# A nanobody against a DUF2384 domain protein

This site asks a binder to handle two kinds of chemistry at once. Its helices present a tryptophan and a leucine among glutamines and acidic residues, so nonpolar surface must be covered without stranding the polar groups beside it. The target is a DUF2384 domain-containing protein from Acaryochloridaceae, and the binder is a nanobody (VHH). All structures and binding changes described here are computed predictions, not measurements.

Target sequence: MLNLPDSFDRFLTPEECAQIDQTLLPARDRFSIRIAVYSWRYLQEVSQGLGIGIAELQPQQIEDWLRQDSSLQANELADESFMDLFGRLLISSLVPLHKIAQQDSVEIEALTLPQIISWFENQVKATL

Starting nanobody: EVQLQASGGGFVQPGGSLRLSCAASGSLLSLNFVGWFRQAPGKEREFVSAIRIKRGEFSYYADSVKGRFTISRDNSKNTVYLQMNSLRAEDTATYYCAPRNAYKYRRDSDYWGQGTQVTVSS

Computed backbone of the complex, before any changes:
Amino acid sequence: MLNLPDSFDRFLTPEECAQIDQTLLPARDRFSIRIAVYSWRYLQEVSQGLGIGIAELQPQQIEDWLRQDSSLQANELADESFMDLFGRLLISSLVPLHKIAQQDSVEIEALTLPQIISWFENQVKATL
Amino acid sequence: EVQLQASGGGFVQPGGSLRLSCAASGSLLSLNFVGWFRQAPGKEREFVSAIRIKRGEFSYYADSVKGRFTISRDNSKNTVYLQMNSLRAEDTATYYCAPRNAYKYRRDSDYWGQGTQVTVSS
């Protein structure tokens, strides 16, 4: 299981972590929610820095941002392999984030944790 | 709402240097990012550089200026700087600085101000 850098702890409060854990979903699905929320908040940083909406970000822009992010470079676990994996996770998270935003008729930047959780819960129910 | 005003532009020969200033009307620490942008006549405004104000320093540069430009801040003067070295003719533009806050990322682009002109010519 991927260990996220300590700098990502600021993107989820203990209350938010509890909300995810209270879903009673399997651990793998709760982990997917955590990844989506971490990605959503990291992409907000990229969006703010570049002045481009999350929906308009290109994969190359996300990768270039990651390479220059000094907070990730200071993490002892952030080698080239981790950076490649994290970049792929950020880019792949755009798909569910777009879908959730379209479903609720909001921009990705305006999503809430309950909206993200609910979408994943519904995806699990659809496969049962 | 914090207002930002760019200054320090001028005429310079290729290879020269300039330092632009972006002065804040209120506390710089209320912002997540400050960004520098530029617009040449007849072209769209383009990103130049950004600095993260909250949560430790982080600076990002467009490829066209990386290695030549340095963004920095002085919290005691409530100012962000753009040090531009090794200037080229293609750096000629009006330069703007703008705040970036999460809750109003799209509306903040409306506060560009007049900018400051940088002209690089031999």

Residues are numbered sequentially along each chain, not by an antibody scheme. Each candidate is built on the running best, initially the starting nanobody, and compared with it.

## 1. Phe58 to Trp

The binder's Phe58, in CDR2, lies against target Trp65, Gln68 and Asp69. With Trp in its place, predicted affinity slips. The candidate has no reliable bound position, so its contacts cannot be read. The larger indole may fit poorly where a phenyl ring sits, and Phe58 stays.

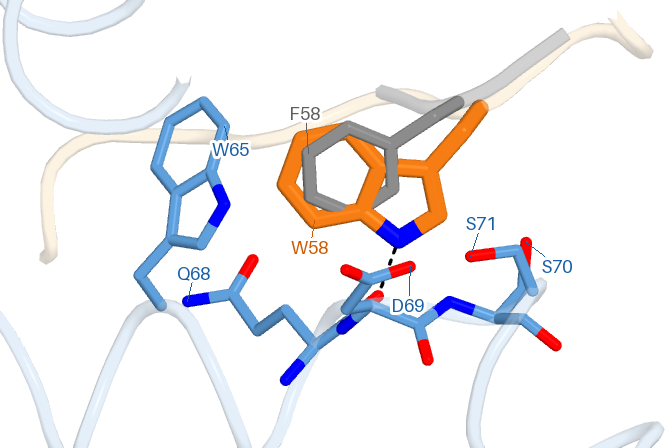
Phe58 to Trp near target Trp65, Gln68, Asp69, Ser70 and Ser71, with the old side chain gray, the new one orange and target residues blue. Each close-up shows one of several predicted models, with close polar atoms joined by dashes; a bond that most other predictions lack is treated as absent in the text.

## 2. Ser59 to Leu

Next along CDR2, Ser59 only grazes target Gln68. The modelled interface with Leu here is likely worse than that of the running best. The binder's placement is again uncertain, the contacts offer no explanation, and the mutation is dropped.

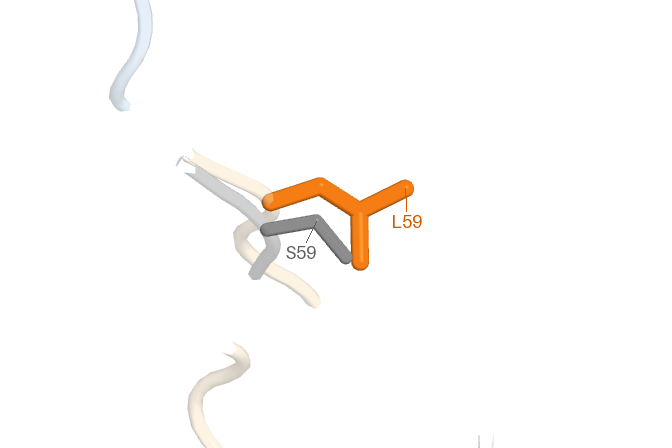
Ser59 to Leu, with no target residue near enough to draw.

## 3. Phe33 to Leu

The binder's Phe33, in CDR1, spans target Glu45, Gln48, Gly49 and Trp65. The Leu variant is predicted to underperform the running best, and it settles into no dependable binding mode. Leucine is still hydrophobic, but probably lacks the broad, flat face needed to cover this patch. Phe33 is retained.

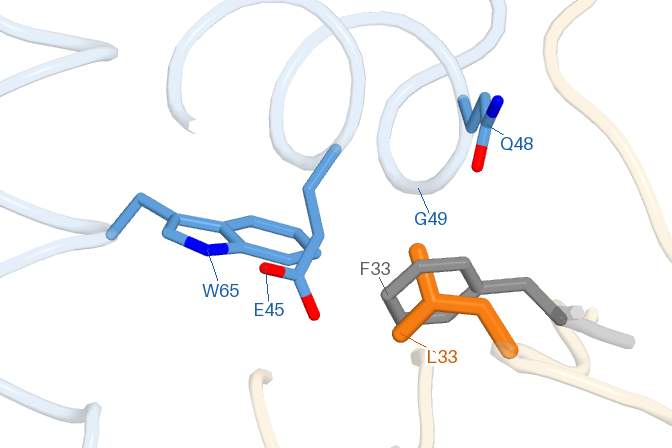
Phe33 to Leu beside target Glu45, Gln48, Gly49 and Trp65.

## 4. Arg100 to Thr

In CDR3, the binder's Arg100 rests against target Gln48 without forming a salt bridge. When it becomes Thr, predicted affinity climbs. Thr100 hydrogen-bonds to the backbone of target Gln48 and contacts Gly49. A compact, branched residue plausibly suits this close approach to the helix better than a long, charged one. This candidate becomes the running best.

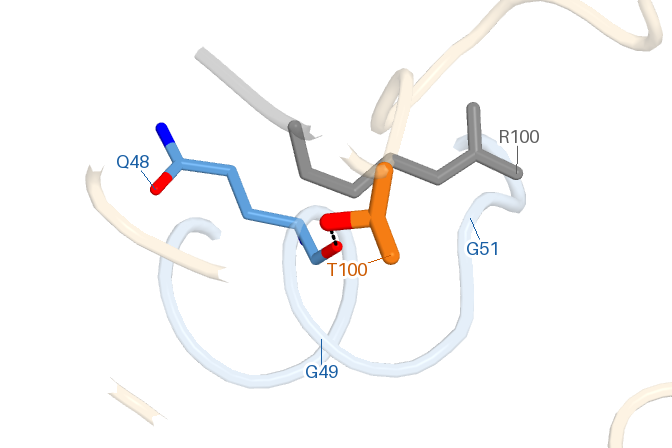
Arg100 to Thr beside target Gln48, Gly49 and Gly51.

## 5. Phe33 to Ile and Ser59 to Thr

This candidate puts Ile at binder position 33, where Phe covers target Glu45, Gln48, Gly49 and Trp65, and Thr at 59, where Ser brushes Gln68. Its computed interface is likely poorer than that of the running best.

Ile33 loses touch with Gln48, while Thr59 stays marginal. Elsewhere, the binder's Phe47 reaches target Gly49, Ala50 reaches Trp65, and Arg52 forms a salt bridge with Asp69, evidently without compensating. Losing the ring is a plausible cause, but the two mutations cannot be separated. Neither is kept.

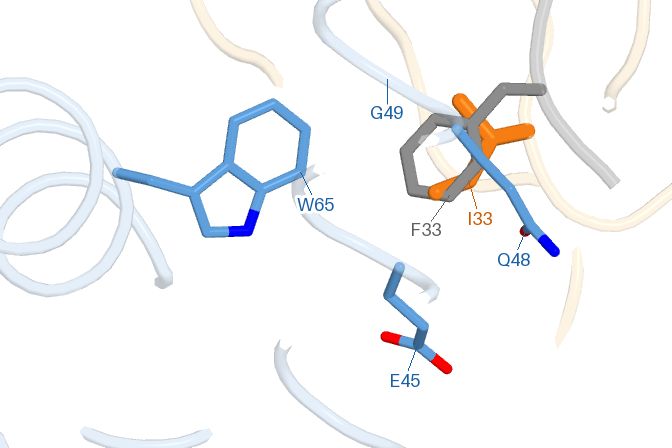
Phe33 to Ile beside target Glu45, Gln48, Gly49 and Trp65.

## 6. Phe33 to Trp

Here Trp replaces the binder's Phe33 over target Glu45, Gln48, Gly49 and Trp65. The variant is expected to roughly match the running best. Trp33 gives up Glu45 but keeps the other contacts. Set beside the Leu result, this suggests that an aromatic face matters more than exact ring size. With no clear gain, Phe33 remains.

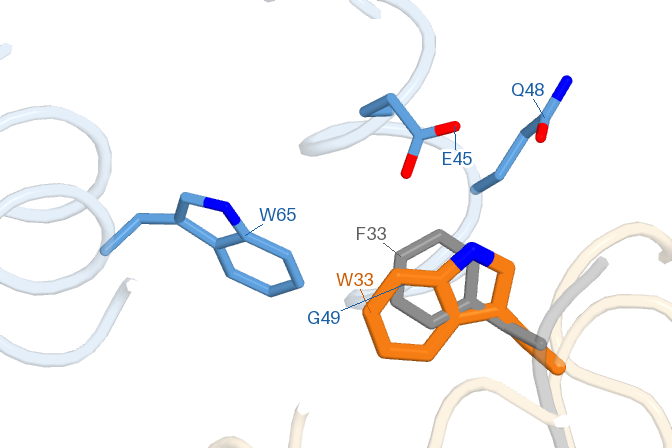
Phe33 to Trp beside target Glu45, Gln48, Gly49 and Trp65.

## 7. Phe58 to Asn

The binder's Phe58, which leans on target Trp65, Gln68 and Asp69, becomes a small, polar Asn. Predicted affinity falls sharply, and no bound arrangement can be trusted. An amide probably cannot replace the ring's nonpolar contact with Trp65. Since Trp also fares worse, the position appears sensitive to both size and chemistry, and it keeps Phe.

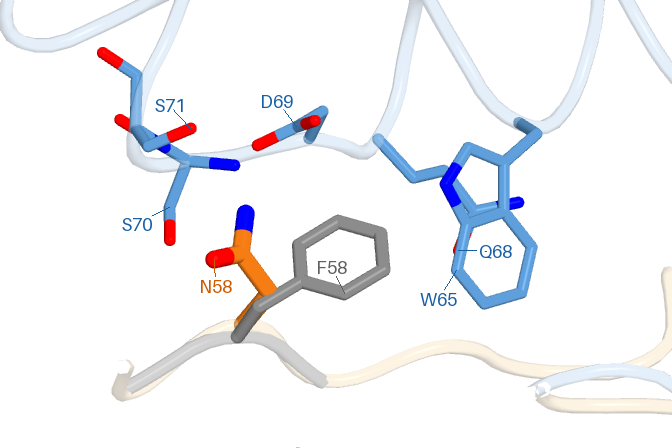
Phe58 to Asn, with the variant laid onto the earlier design's pose, near target Trp65, Gln68, Asp69, Ser70 and Ser71.

## 8. Ala50 to Thr and Gly56 to Glu

Both mutations lie in CDR2: Ala50, which touches target Gly49, becomes Thr, and Gly56, which has no lasting target contact, becomes Glu. The modelled interface is likely better than that of the running best.

Thr50 hydrogen-bonds to the backbone of target Gly49 and lies against both Gly49 and Trp65. The binder's Thr100 also gains a hydrogen bond to that glycine's backbone, while Glu56 makes no steady contact. Glycine leaves its backbone accessible, which should suit a short side chain bearing a hydroxyl. The contacts point toward Thr50, but neither mutation is tested alone. Both are carried forward.

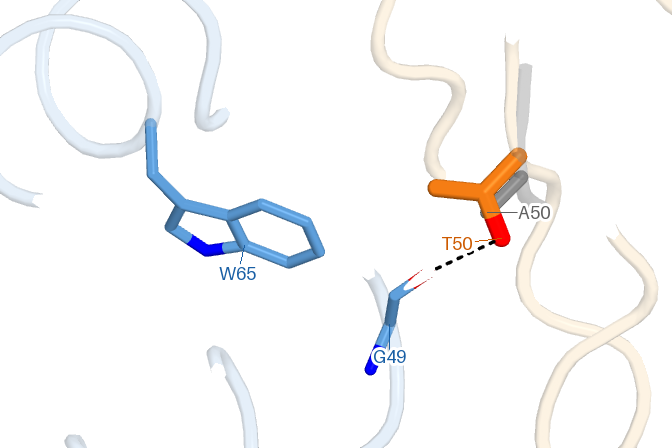
Ala50 to Thr beside target Gly49 and Trp65.

## 9. Thr100 to Leu

The binder's Thr100 now hydrogen-bonds to the backbone of target Gln48 and Gly49. With Leu instead, the binder is predicted to be about level with the running best. Leu100 contacts Gly49 but has no hydroxyl to offer, and the binder's Arg55 is no longer close to the like-charged target Arg10. The hydrogen bonds therefore seem replaceable, perhaps by nonpolar packing. Thr100 stays.

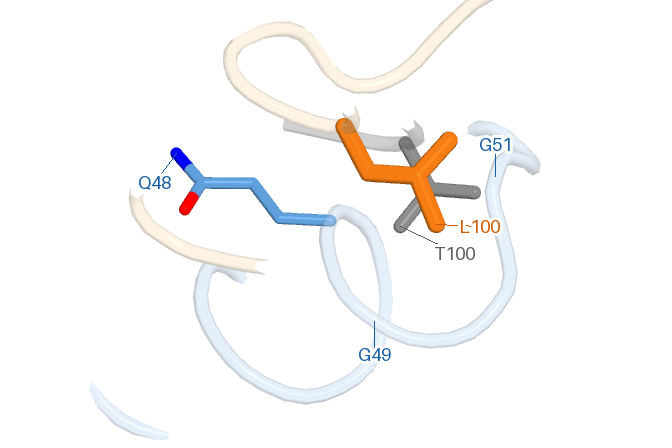
Thr100 to Leu beside target Gln48, Gly49 and Gly51.

## 10. Arg107 to Tyr

The binder's Arg107, in CDR3, has no persistent contact with the target. Changing it to Tyr raises predicted affinity.

Tyr107 itself only skims target Glu56, and the main gains are elsewhere in the loop. The binder's Asn101 forms a backbone-to-backbone hydrogen bond with target Gln48, Tyr103 settles against Gln48, and Arg106 makes a salt bridge with target Glu56. The effect is probably indirect, with Tyr107 favoring a CDR3 shape that presents its neighbors better. This is the new running best.

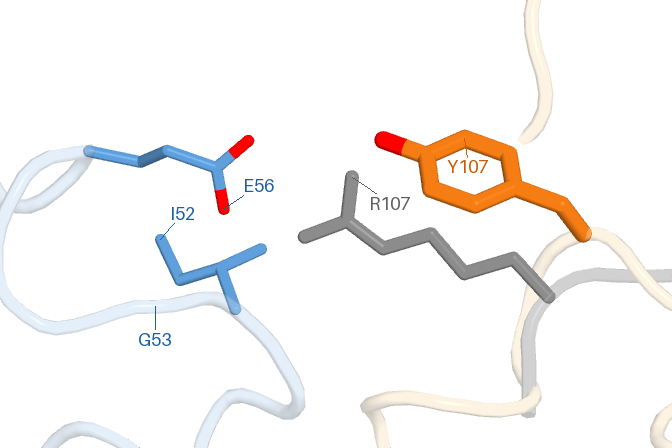
Arg107 to Tyr near target Ile52, Gly53 and Glu56.

## 11. Thr100 to Ser

At this stage the binder's Thr100 bonds to the backbone of target Gln48 and Gly49 and touches Gly51. Ser keeps the hydroxyl and removes the methyl group. The computed interface is likely worse than that of the running best.

Ser100 merely rests against Gln48. The binder's Asn101 loses its hold on Gln48, and Tyr103 loses a hydrogen bond to target Ser47, although Asn32 gains one to target Glu45 and Phe37 meets target Leu50. Given that Leu is tolerated earlier, branched nonpolar bulk may seat this loop more effectively than a hydroxyl alone. Thr100 is retained.

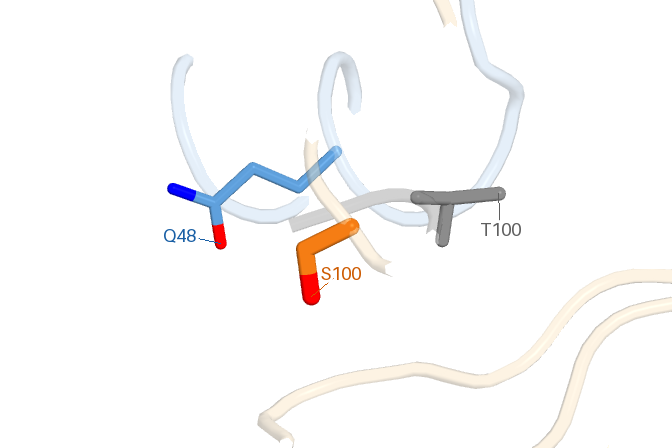
Thr100 to Ser beside target Gln48, with the old binder laid onto the new pose.

## 12. Phe33 to Leu and Tyr107 to Gln

Leu replaces the binder's Phe33 over target Glu45, Gln48, Gly49 and Trp65, and Gln replaces Tyr107 at the edge of target Glu56. This binder is predicted to fall far short of the running best.

Leu33 holds only Gln48, and Gln107 has no stable contact. Hydrogen bonds from binder Asn32, Thr50 and Tyr61 to target Gln48, Gly49 and Gln68, respectively, disappear, while framework Phe37 and Phe47 pick up contacts along target Gly49 to Gly51. Leu33 is unfavorable alone in an earlier background, but its share of this loss is unknown. Both mutations are discarded.

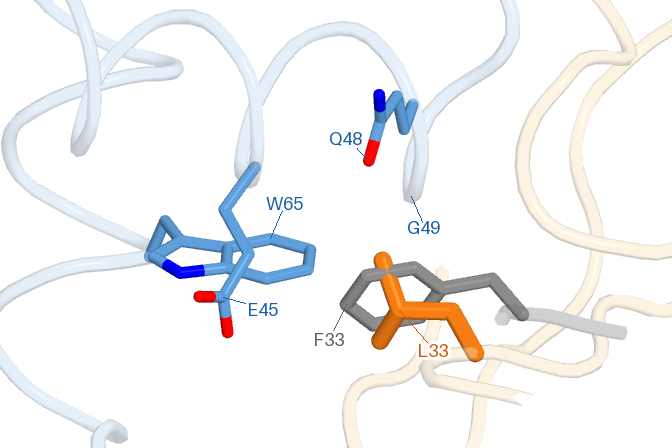
Phe33 to Leu beside target Glu45, Gln48, Gly49 and Trp65.

## 13. Phe33 to Val and Tyr103 to Gln

The binder's Phe33, on the patch around target Gly49 and Trp65, becomes Val, and its Tyr103 becomes Gln. That CDR3 tyrosine hydrogen-bonds to target Ser47 and Glu109 and lies across Gln48, Gly51, Ile52 and Gly53. Predicted affinity drops steeply.

Val33 reaches only Gln48. Gln103 still covers target Gly51 to Gly53, but loses the hydrogen bonds and the Gln48 contact. The binder's Thr50, Tyr61 and Thr100 lose hydrogen bonds too, as Phe37 and Phe47 again gain contacts. Either missing ring could be responsible, and neither mutation goes forward.

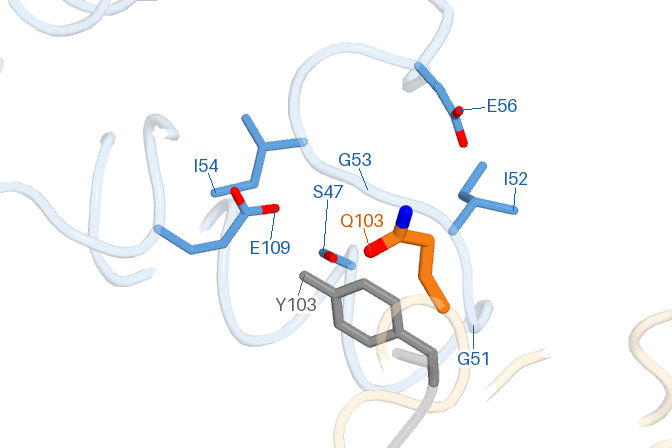
Tyr103 to Gln among target Ser47, Gly51, Ile52, Gly53, Ile54, Glu56 and Glu109.

## 14. Arg52 to His

The binder's Arg52, in CDR2, forms a salt bridge with target Glu45 while sitting near the like-charged target Arg10. With His here, the modelled interface is likely much worse than that of the running best.

The binder shifts, and His52 contacts target Leu50 and hydrogen-bonds to its backbone. Binder Phe33 leaves target Gly49 and Trp65, and Phe47 leaves Leu50. Shorter and mostly neutral, histidine probably cannot maintain a salt bridge that helps orient the whole nanobody. Arg52 stays.

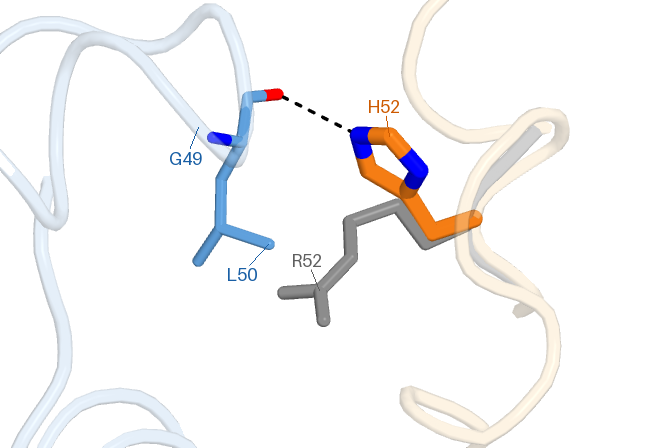
Arg52 to His near target Gly49 and Leu50, with the old binder laid onto the new pose.

## 15. Arg55 to Tyr

The binder's Arg55, also in CDR2, likewise pairs with target Glu45 close to Arg10. The Tyr variant is expected to bind about as well as the running best. Tyr55 lies against Arg10, so the lost salt bridge may be offset by new packing and less repulsion, with Arg52 still available to Glu45. The mutation is not adopted.

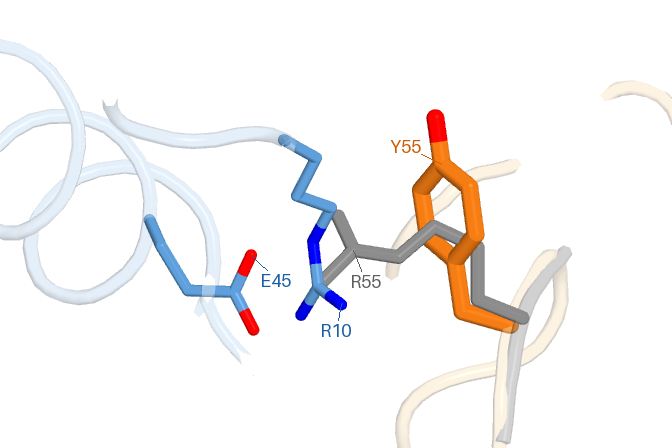
Arg55 to Tyr beside target Arg10 and Glu45.

## 16. Arg106 to Gly

In CDR3, the binder's Arg106 makes a salt bridge with target Glu56. With Gly there, predicted affinity declines. Gly106 has no lasting contact, and the binder's Tyr103 loses its hydrogen bond to target Ser47 and its contacts with Gln48 and Ile52. The missing charge pair and glycine's flexibility could each loosen the loop. Arg106 is kept.

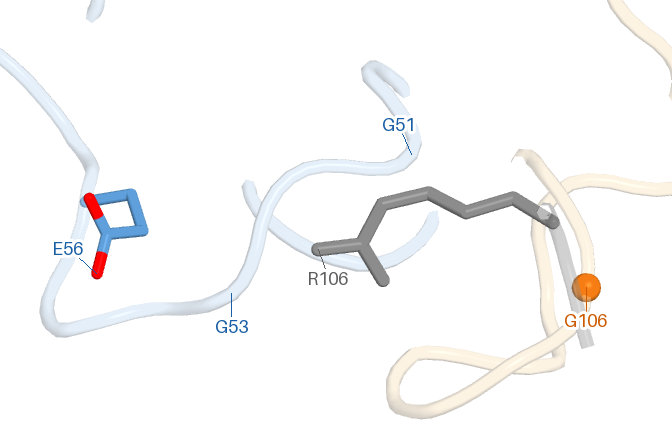
Arg106 to Gly near target Gly51, Gly53 and Glu56.

## 17. Ser59 to His

The binder's Ser59, in light contact with target Gln68, becomes His. The computed interface is likely on a par with that of the running best. His59 is just as peripheral, so Ser59 stays. Its tolerance suggests that size alone does not explain the result with Leu.

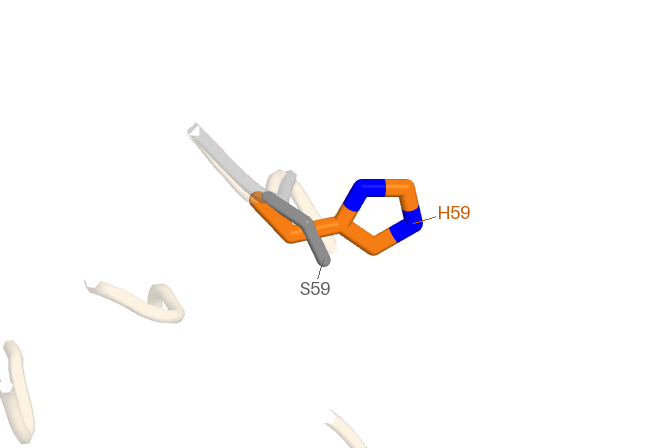
Ser59 to His, with no target residue near enough to draw.

## What this target wants from a binder

The best design overall is candidate 10, which carries Ala50 to Thr, Gly56 to Glu, Arg100 to Thr and Arg107 to Tyr. It is predicted to bind far better than the starting nanobody, with moderate confidence in the modelled interface.

Final nanobody: EVQLQASGGGFVQPGGSLRLSCAASGSLLSLNFVGWFRQAPGKEREFVSTIRIKREEFSYYADSVKGRFTISRDNSKNTVYLQMNSLRAEDTATYYCAPTNAYKYRYDSDYWGQGTQVTVSS

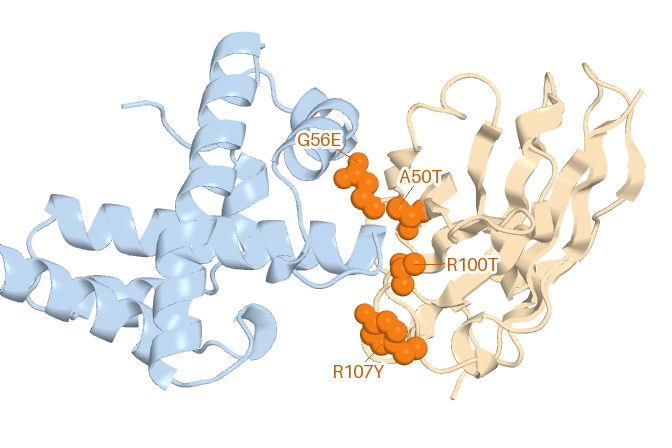
The final complex, with the target pale blue, the binder pale orange and the side chains that differ from the start shown as orange spheres.

Around target Gly49 and Trp65, the predictions favor an aromatic at binder position 33, either Phe or Trp, and Phe at 58. They favor a modest, branched residue at 100, where Thr and Leu are comparable. Thr50 suits the exposed Gly49 backbone, though its benefit is seen only together with Glu56. Framework Phe47 and Tyr60 cover target Leu50, and Tyr61 bonds to Gln68, but none of these is varied.

Among the charges, the predictions favor Arg52 against target Glu45 and Arg106 against target Glu56, whereas binder position 55 also accepts Tyr. Tyr107 appears to help by arranging CDR3, whose Tyr103 spans target Ser47, Glu109 and the Gly51 to Gly53 loop.

The predictions disfavor aliphatic residues at binder position 33, Trp or Asn at 58, Leu at 59, Arg or Ser at 100, His at 52 and Gly at 106. New contacts elsewhere are a poor guide when the grip on target Gln48, Gly49 and Trp65 is loosening.